How does a binder grip a surface that is both greasy and charged? This site, on a HAD family phosphatase from Candidatus Woesearchaeota, sets aromatic and aliphatic side chains among acids and bases. The binder, a nanobody, has to cover the nonpolar groups while accommodating their charged neighbours. Every structure and binding outcome here is computed, not measured.

Target: MIKAIIFDYGGVLSIKGGFSSFGEIYASKLGVDPEELKRVIIDNWSKARISKMDSKMFWLNVSKFLKIDQKIFRKDLMEFSGFRYEVLDLIKKLKKDYKVGLLSNHIEDWLEEIIAEHKLNEVFDVITASYETKIAKPDISIFKETVKRLGVDATECIYIDDMEQNIPPAKELGMKMILFKNFEQLKKELISFSIKID

Starting nanobody: QVQLVESGGGLVQVGGSLRLSCVVSGSVSSLPNIGWYRQAPGKRREMVADIFLDVSINYAGSVKGRFTISRDNAKKTSYLQMNNVKPEDTGVYYCRLDFDGDYWGQGTQVTVSS

A model of the two together, with the target as the first chain:
Amino acid sequence: MIKAIIFDYGGVLSIKGGFSSFGEIYASKLGVDPEELKRVIIDNWSKARISKMDSKMFWLNVSKFLKIDQKIFRKDLMEFSGFRYEVLDLIKKLKKDYKVGLLSNHIEDWLEEIIAEHKLNEVFDVITASYETKIAKPDISIFKETVKRLGVDATECIYIDDMEQNIPPAKELGMKMILFKNFEQLKKELISFSIKID
Amino acid sequence: QVQLVESGGGLVQVGGSLRLSCVVSGSVSSLPNIGWYRQAPGKRREMVADIFLDVSINYAGSVKGRFTISRDNAKKTSYLQMNNVKPEDTGVYYCRLDFDGDYWGQGTQVTVSS
Repeated sequence: MIKAIIFDYGGVLSIKGGFSSFGEIYASKLGVDPEELKRVIIDNWSKARISKMDSKMFWLNVSKFLKIDQKIFRKDLMEFSGFRYEVLDLIKKLKKDYKVGLLSNHIEDWLEEIIAEHKLNEVFDVITASYETKIAKPDISIFKETVKRLGVDATECIYIDDMEQNIPPAKELGMKMILFKNFEQLKKELISFSIKID
Repeated sequence: QVQLVESGGGLVQVGGSLRLSCVVSGSVSSLPNIGWYRQAPGKRREMVADIFLDVSINYAGSVKGRFTISRDNAKKTSYLQMNNVKPEDTGVYYCRLDFDGDYWGQGTQVTVSS
């Protein structure tokens, strides 16, 4: 019997996950090499998302490379990432019957702003983020930590993520999985697991 | 469900002005990549203007200096201000949004008369 549903943030609650499309388009518009921009973003992101670097340095280092105001870069990246209000609304309905968790690889100042803006602490029973645990998906340890915080068995969980690389550790723990593609597909797959979505 | 609805088209005299609006509805957080395209009778649809975030506004050479694109994320609306219109500006004007997919409006007719 499913007791908990665990959501990724990037590409599930946000419209865009990862930096491939952002890096390509943004570099083109600014006349910089897209591969260099993607490398700079990923190098700084990979350190900041496990707190090997202060998340404020992510904004500073990338905007310095781009030679633009870091406030402009931050605003643009956050806007490009976007937000799926329909998924948040679904999560609010699910919490009536299930425990709901958020499990995200992210940087501290960005995700904390999202948490405050959308009051996610009032929605999710547990928020597990890589910057606080210093462990990132697909390391199975962060999945185990999330399950532990929810107080359930992994076999009683559905895990929802848009990244295929994050599915194997969830599967190893015996979670049910949904590879997220879009909101309508998510609803259909939840119904197939007999989840009450209204 | 994301929908784009253009308005503000109509008949305008050569040298006149017209302002088009594109209202975006549905579960949309902003208009990060919004643009205007047009199609004259018997021709292919062409880009008129677009906005990408805060870093890019582009115009077709034929409208540069005469048209101005803008967006209002709070109202989920894009505007195309058309000044000093020419007969060549006649066509159906379409709004395009790239968000979680590629979305198009149904278009609004602009007819420039002498």

Numbering runs sequentially along each chain, without an antibody scheme, and "position" always refers to the nanobody. Each candidate is made from the best design so far and compared with it, beginning with the starting sequence.

Do S to E at position 30, L to M at position 31 and L to F at position 53 favour predicted binding or disfavour it?

Result: They strongly disfavour it, and no reliable complex emerges. Originally, S30 in CDR1 hydrogen-bonds to target E79, which L31 only grazes, while L53 in CDR2 nestles against target Y26, D76, E79 and F80. Glutamate may repel E79 and phenylalanine may crowd its site, but neither effect is isolated.

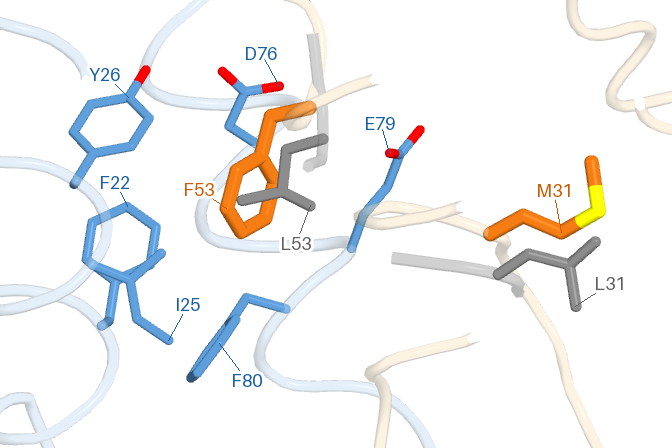
L to F at position 53 and L to M at position 31 near target Y26, E79 and F80, with old side chains gray, new ones orange and target residues blue. Throughout, dashed lines are the polar contacts of just the one model drawn; the discussion ignores those that don't recur across predictions.

Is predicted binding preserved, improved or reduced following F to Y at position 99?

Result: Reduced. F99 in CDR3 rests on target I15 and forms a backbone hydrogen bond to target K16. Tyrosine adds only a hydroxyl, yet its complex is uncertain, so the contacts offer no explanation.

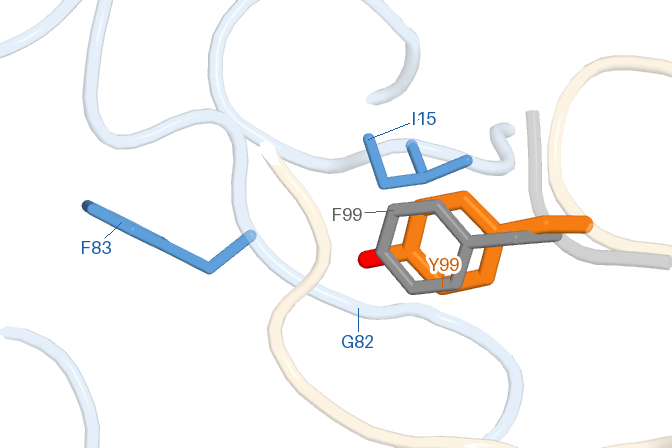
F to Y at position 99, with target I15, G82 and F83.

How is the candidate with L to V at position 53 expected to bind, compared with the best design so far?

Result: Much more weakly, with no dependable placement. Valine is still hydrophobic, but it is shorter and branches nearer the backbone. It probably cannot fill the space that leucine occupies against target Y26 and F80.

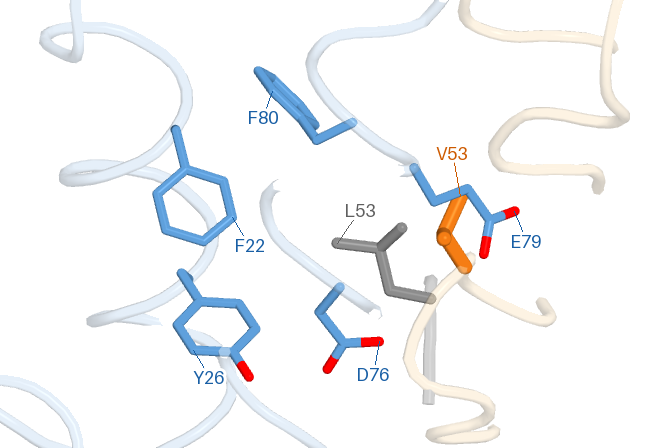
L to V at position 53, laid onto the earlier design's pose, with target Y26, D76, E79 and F80.

Do L to F at position 31, P to V at position 32 and N to K at position 58 help or hinder predicted binding?

Result: They hinder it greatly, leaving the docking unresolved. Beforehand, P32 leans on target E79, while L31 skims E79 and N58 skims target K29. Losing a rigid proline beside a new, bulky ring could reshape CDR1.

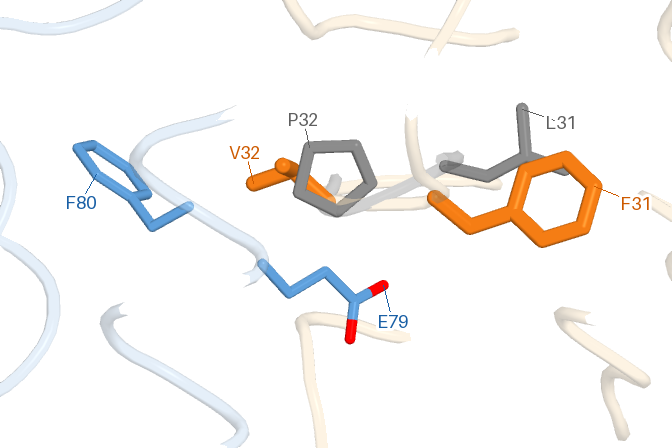
P to V at position 32 and L to F at position 31, with target E79 and F80.

Is predicted binding preserved, improved or reduced by N to K at position 58 alone?

Result: Roughly preserved, and the replacement is not kept. A glancing contact with target K29 becomes a meeting of like charges, and nanobody D54 stops resting on target D76. Flexible lysines at an interface edge may tolerate each other. This points to the CDR1 replacements as the likelier cause of the previous loss.

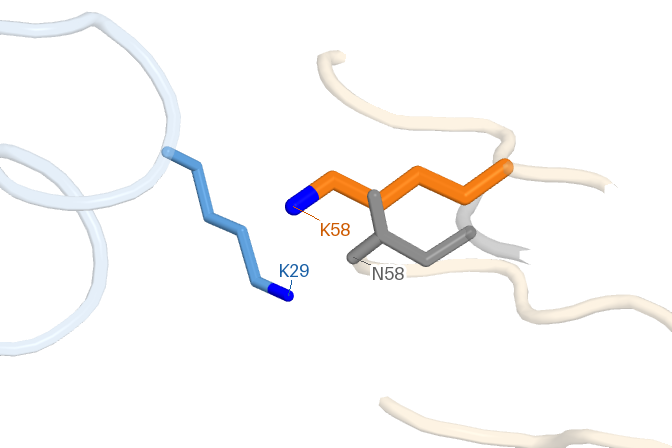
N to K at position 58, with target K29.

How is a candidate with S to R at position 29, L to M at position 53 and V to I at position 55 expected to bind?

Result: Far more weakly, in no trustworthy orientation. Nanobody S29 normally hydrogen-bonds to the backbone of target F83, and V55 lies against target Y26 and L30. Both CDR2 replacements stay hydrophobic but change shape, and arginine adds bulk and charge. Any could contribute.

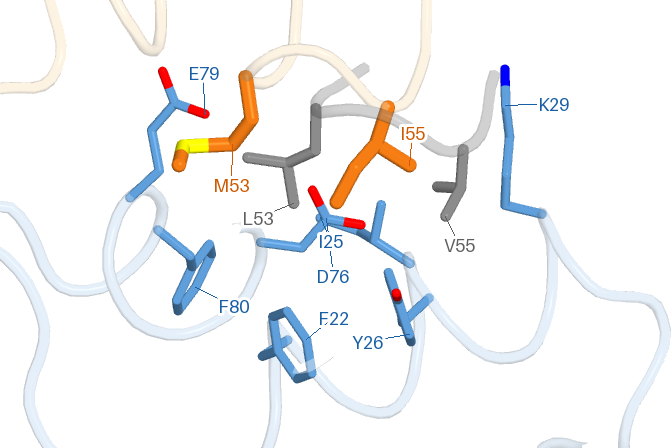
L to M at position 53 and V to I at position 55, with target I25, Y26, K29 and F80.

Do F to S at position 52, D to H at position 54 and F to W at position 99 favour predicted binding or disfavour it?

Result: They heavily disfavour it, and the model cannot settle on a complex. The original F52 covers target I25, Y26, K29 and F80, a broad surface that serine cannot span. That is a plausible cause, although D54's salt bridge to target K75 and F99's fit against target I15 are also at stake.

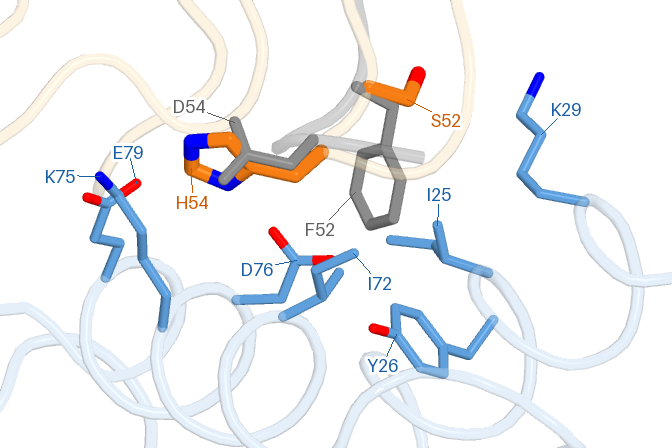
D to H at position 54 and F to S at position 52, with target I25, Y26, K75 and D76.

Is predicted binding preserved, improved or reduced following D to H at position 54 alone?

Result: Greatly improved, and this becomes the best design so far. Aspartate pairs with target K75 but also sits beside the negative target D76. Histidine gives up the salt bridge, lies against both residues, keeps the backbone hydrogen bond to D76 and adds a further hydrogen bond to it. Nanobody framework residue R71 also no longer sits near the like charge of K75. Relieving repulsion apparently outweighs losing an ion pair.

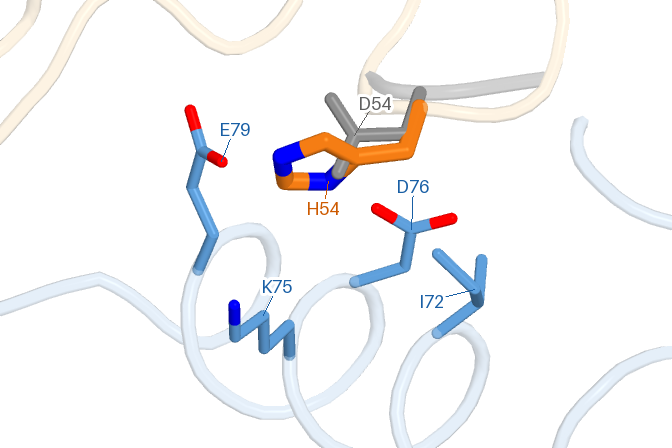
D to H at position 54, with target I72, K75, D76 and E79.

With H54 carried forward, how is a candidate with V to A at position 28, S to A at position 29 and V to N at position 55 expected to bind?

Result: Much more weakly, without a credible pose. Nanobody V28 only brushes target Y85. More suspect are the loss of the S29 hydroxyl near target F83 and the arrival of a polar amide where V55 meets target Y26 and L30.

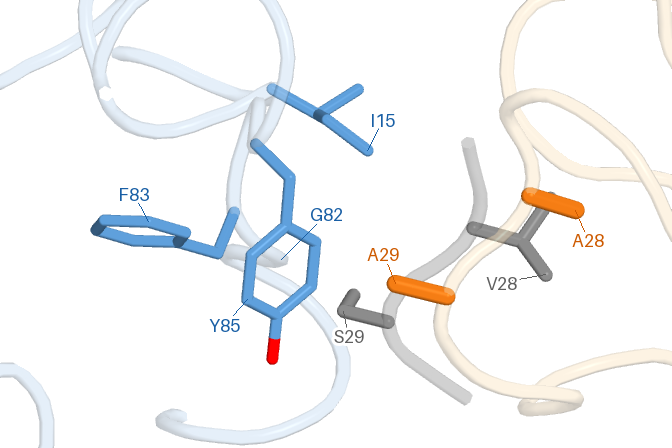
S to A at position 29 and V to A at position 28, laid onto the earlier design's pose, with target G82, F83 and Y85.

Does F to Y at position 99 favour or disfavour predicted binding now that H54 is present?

Result: Neither, it seems, so F99 stays. Phenylalanine here touches target I15, K16 and F80. Tyrosine keeps I15 and forms a backbone hydrogen bond to K16, but loses F80. The same replacement was harmful alongside D54, so its effect appears to depend on the surrounding design.

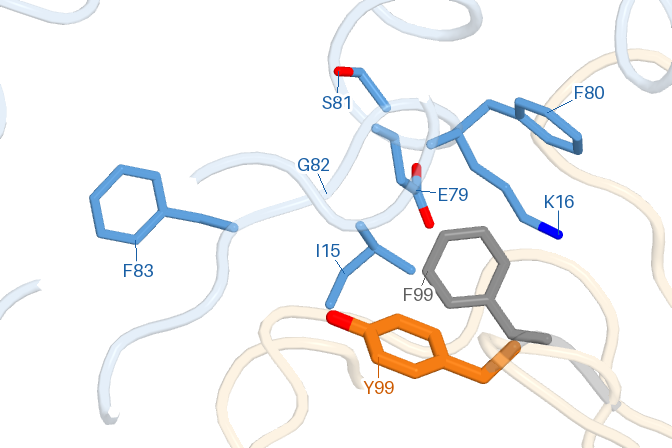
F to Y at position 99, with target I15, K16, F80 and F83.

Is predicted binding preserved, improved or reduced by S to R at position 30?

Result: Sharply reduced. Arginine still touches target E79, but serine's hydrogen bond disappears and no salt bridge replaces it. Opposite charges need suitable geometry to pair, and this spot seems to suit a short hydrogen-bond donor.

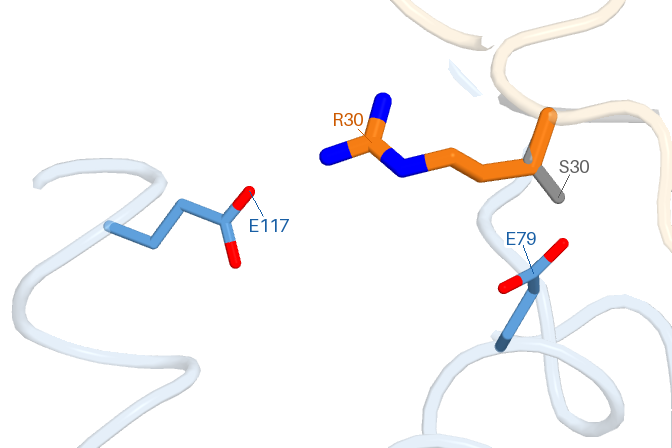
S to R at position 30, with target E79 and E117.

How is a candidate with S to M at position 29, H to E at position 54 and V to M at position 55 expected to bind?

Result: Far more weakly, and its placement is unreliable. Glutamate restores a negative charge where H54 hydrogen-bonds to target D76, probably reviving the repulsion. The long methionines may also disturb the contacts of S29 with target F83 and of V55 with target Y26 and L30.

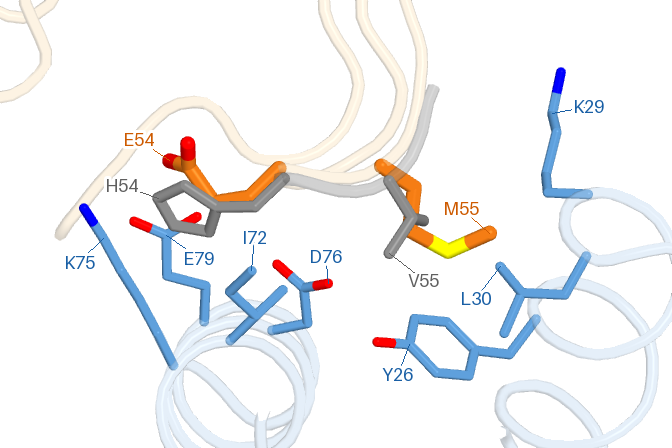
V to M at position 55 and H to E at position 54, with target Y26, L30, K75 and D76.

Do S to D at position 27, F to V at position 52 and H to E at position 54 help or hinder predicted binding?

Result: They hinder it severely, and no convincing complex forms. Nanobody S27 lies at the fringe, by target Y85 and E86. The replacements could put acids near target E86 and D76, while removing the ring that covers target Y26 and F80. Their separate costs are unknown.

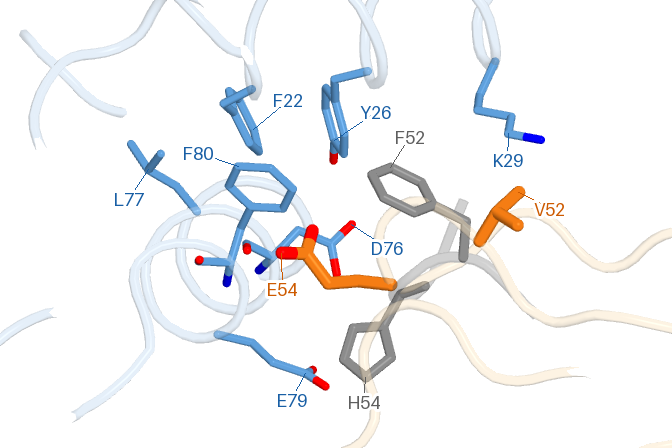
F to V at position 52 and H to E at position 54, laid onto the earlier design's pose, with target Y26, D76 and F80.

Is predicted binding preserved, improved or reduced following S to G at position 27, N to Q at position 33 and F to Y at position 99?

Result: Improved, and all three replacements are carried forward. Y99 retains target I15 and hydrogen-bonds to target K16 and the backbone of target F83. G27 remains peripheral, and position 33 has no lasting target contact with either side chain. Nanobody S30 shifts its hydrogen bond to the backbone of target E79, while P32 lifts away from E79. Tyrosine alone brought no gain, so the CDR1 replacements may help by subtly adjusting the fit.

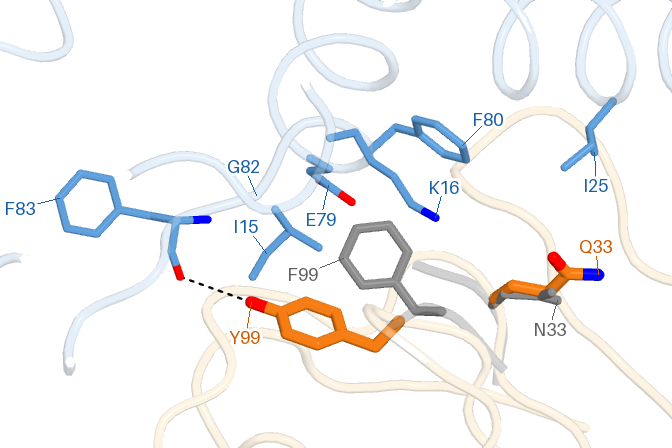
F to Y at position 99 and N to Q at position 33, with target I15, K16, F80 and F83.

How is a candidate with L to N at position 53, Y to L at position 99 and D to Q at position 100 expected to bind?

Result: Much more weakly, with its orientation in doubt. Asparagine brings polarity to leucine's place against target Y26 and F80. CDR3, where Y99 and D100 both touch target I15, loses a ring, a hydroxyl and a charge. Either loop could be responsible.

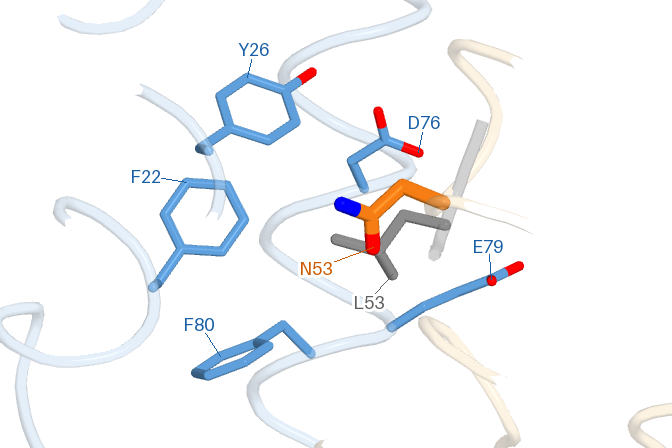
L to N at position 53, with target Y26, D76, E79 and F80.

Do G to S at position 27, H to S at position 54 and D to I at position 98 favour predicted binding or disfavour it?

Result: Neither, apparently, and none is kept. S54 maintains the hydrogen bonding to target D76 without histidine's packing. S27 reaches target E86, and position 98 stays clear of the target. Nanobody S30 and P32 resume their earlier contacts with target E79, while S29 loses its packing against target F83. This suggests that avoiding an acid at position 54 matters more than having a ring, though the other replacements might compensate.

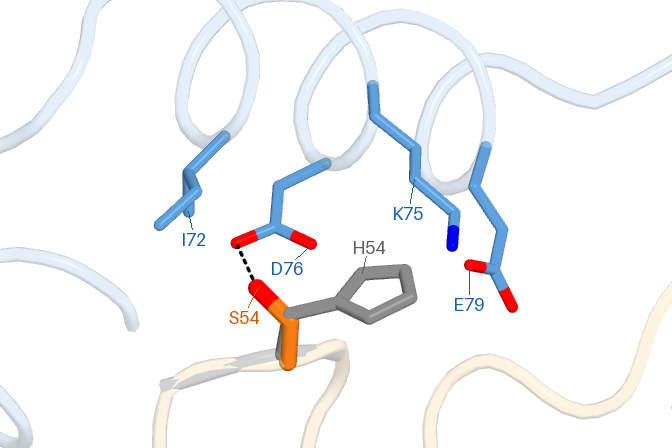
H to S at position 54, with target K75, D76 and E79.

Is predicted binding preserved, improved or reduced by S to L at position 29, L to K at position 53 and D to W at position 100?

Result: Greatly reduced, with no well-defined complex. Lysine might seem suited to target D76 and E79, but it puts a charge where L53 meets aromatic rings. Larger side chains also replace S29, near target F83, and D100, near target I15, so the cause is not isolated.

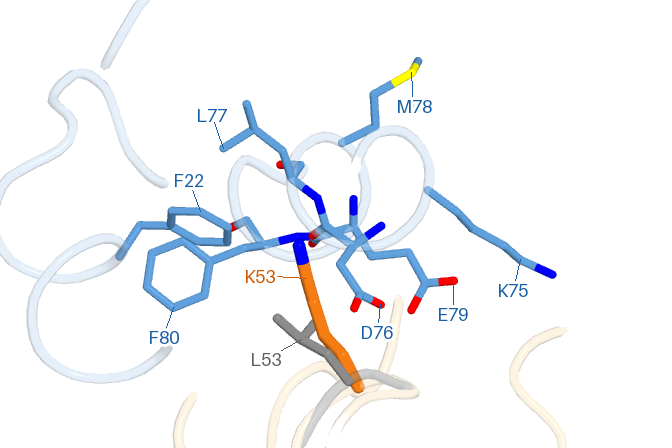
L to K at position 53, laid onto the earlier design's pose, with target D76, E79 and F80.

How is the candidate with only S to R at position 29 expected to bind?

Result: More weakly. Serine tucks against target G82, F83 and Y85 and hydrogen-bonds to the F83 backbone. Arginine still touches F83 and gains a salt bridge to target E117, but loses the rest. Nanobody S30 and P32 return to their earlier contacts with target E79. The new ion pair seems poor compensation for serine's close fit.

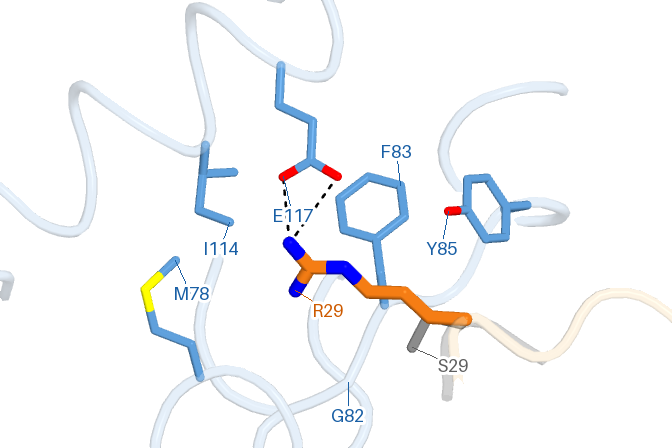
S to R at position 29, with target G82, F83, Y85 and E117.

The best design overall carries S to G at position 27, N to Q at position 33, D to H at position 54 and F to Y at position 99. Its modelled interface is confident, and it is predicted to bind far better than the start.

Final nanobody: QVQLVESGGGLVQVGGSLRLSCVVSGGVSSLPQIGWYRQAPGKRREMVADIFLHVSINYAGSVKGRFTISRDNAKKTSYLQMNNVKPEDTGVYYCRLDYDGDYWGQGTQVTVSS

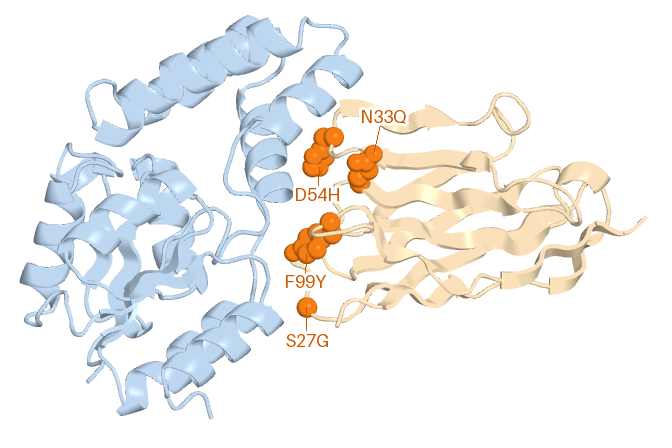
The whole final complex, with the target pale blue, the nanobody pale orange and side chains that differ from the start as orange spheres.

What does this target want? The predictions favour a hydrophobic CDR2, with F52, L53 and V55 covering the patch around target Y26 and F80. Shape matters most clearly at position 53, where even valine is costly. Positions 52 and 55 are only changed in combinations, so their case is less direct.

Around that patch, the predictions favour modest polar partners: histidine, or perhaps serine, at position 54 for target D76, and serines at positions 29 and 30 for target F83 and E79. Framework R71 and N73 also engage E79, though they go untested. In CDR3, an aromatic side chain at position 99 covers target I15, with tyrosine favoured only in company with G27 and Q33.

The predictions argue against an acid at position 54, against shrinking or polarising the hydrophobic core, and against trading either serine at positions 29 and 30 for arginine. Here, a close fit and freedom from repulsion appear to be worth more than an extra salt bridge.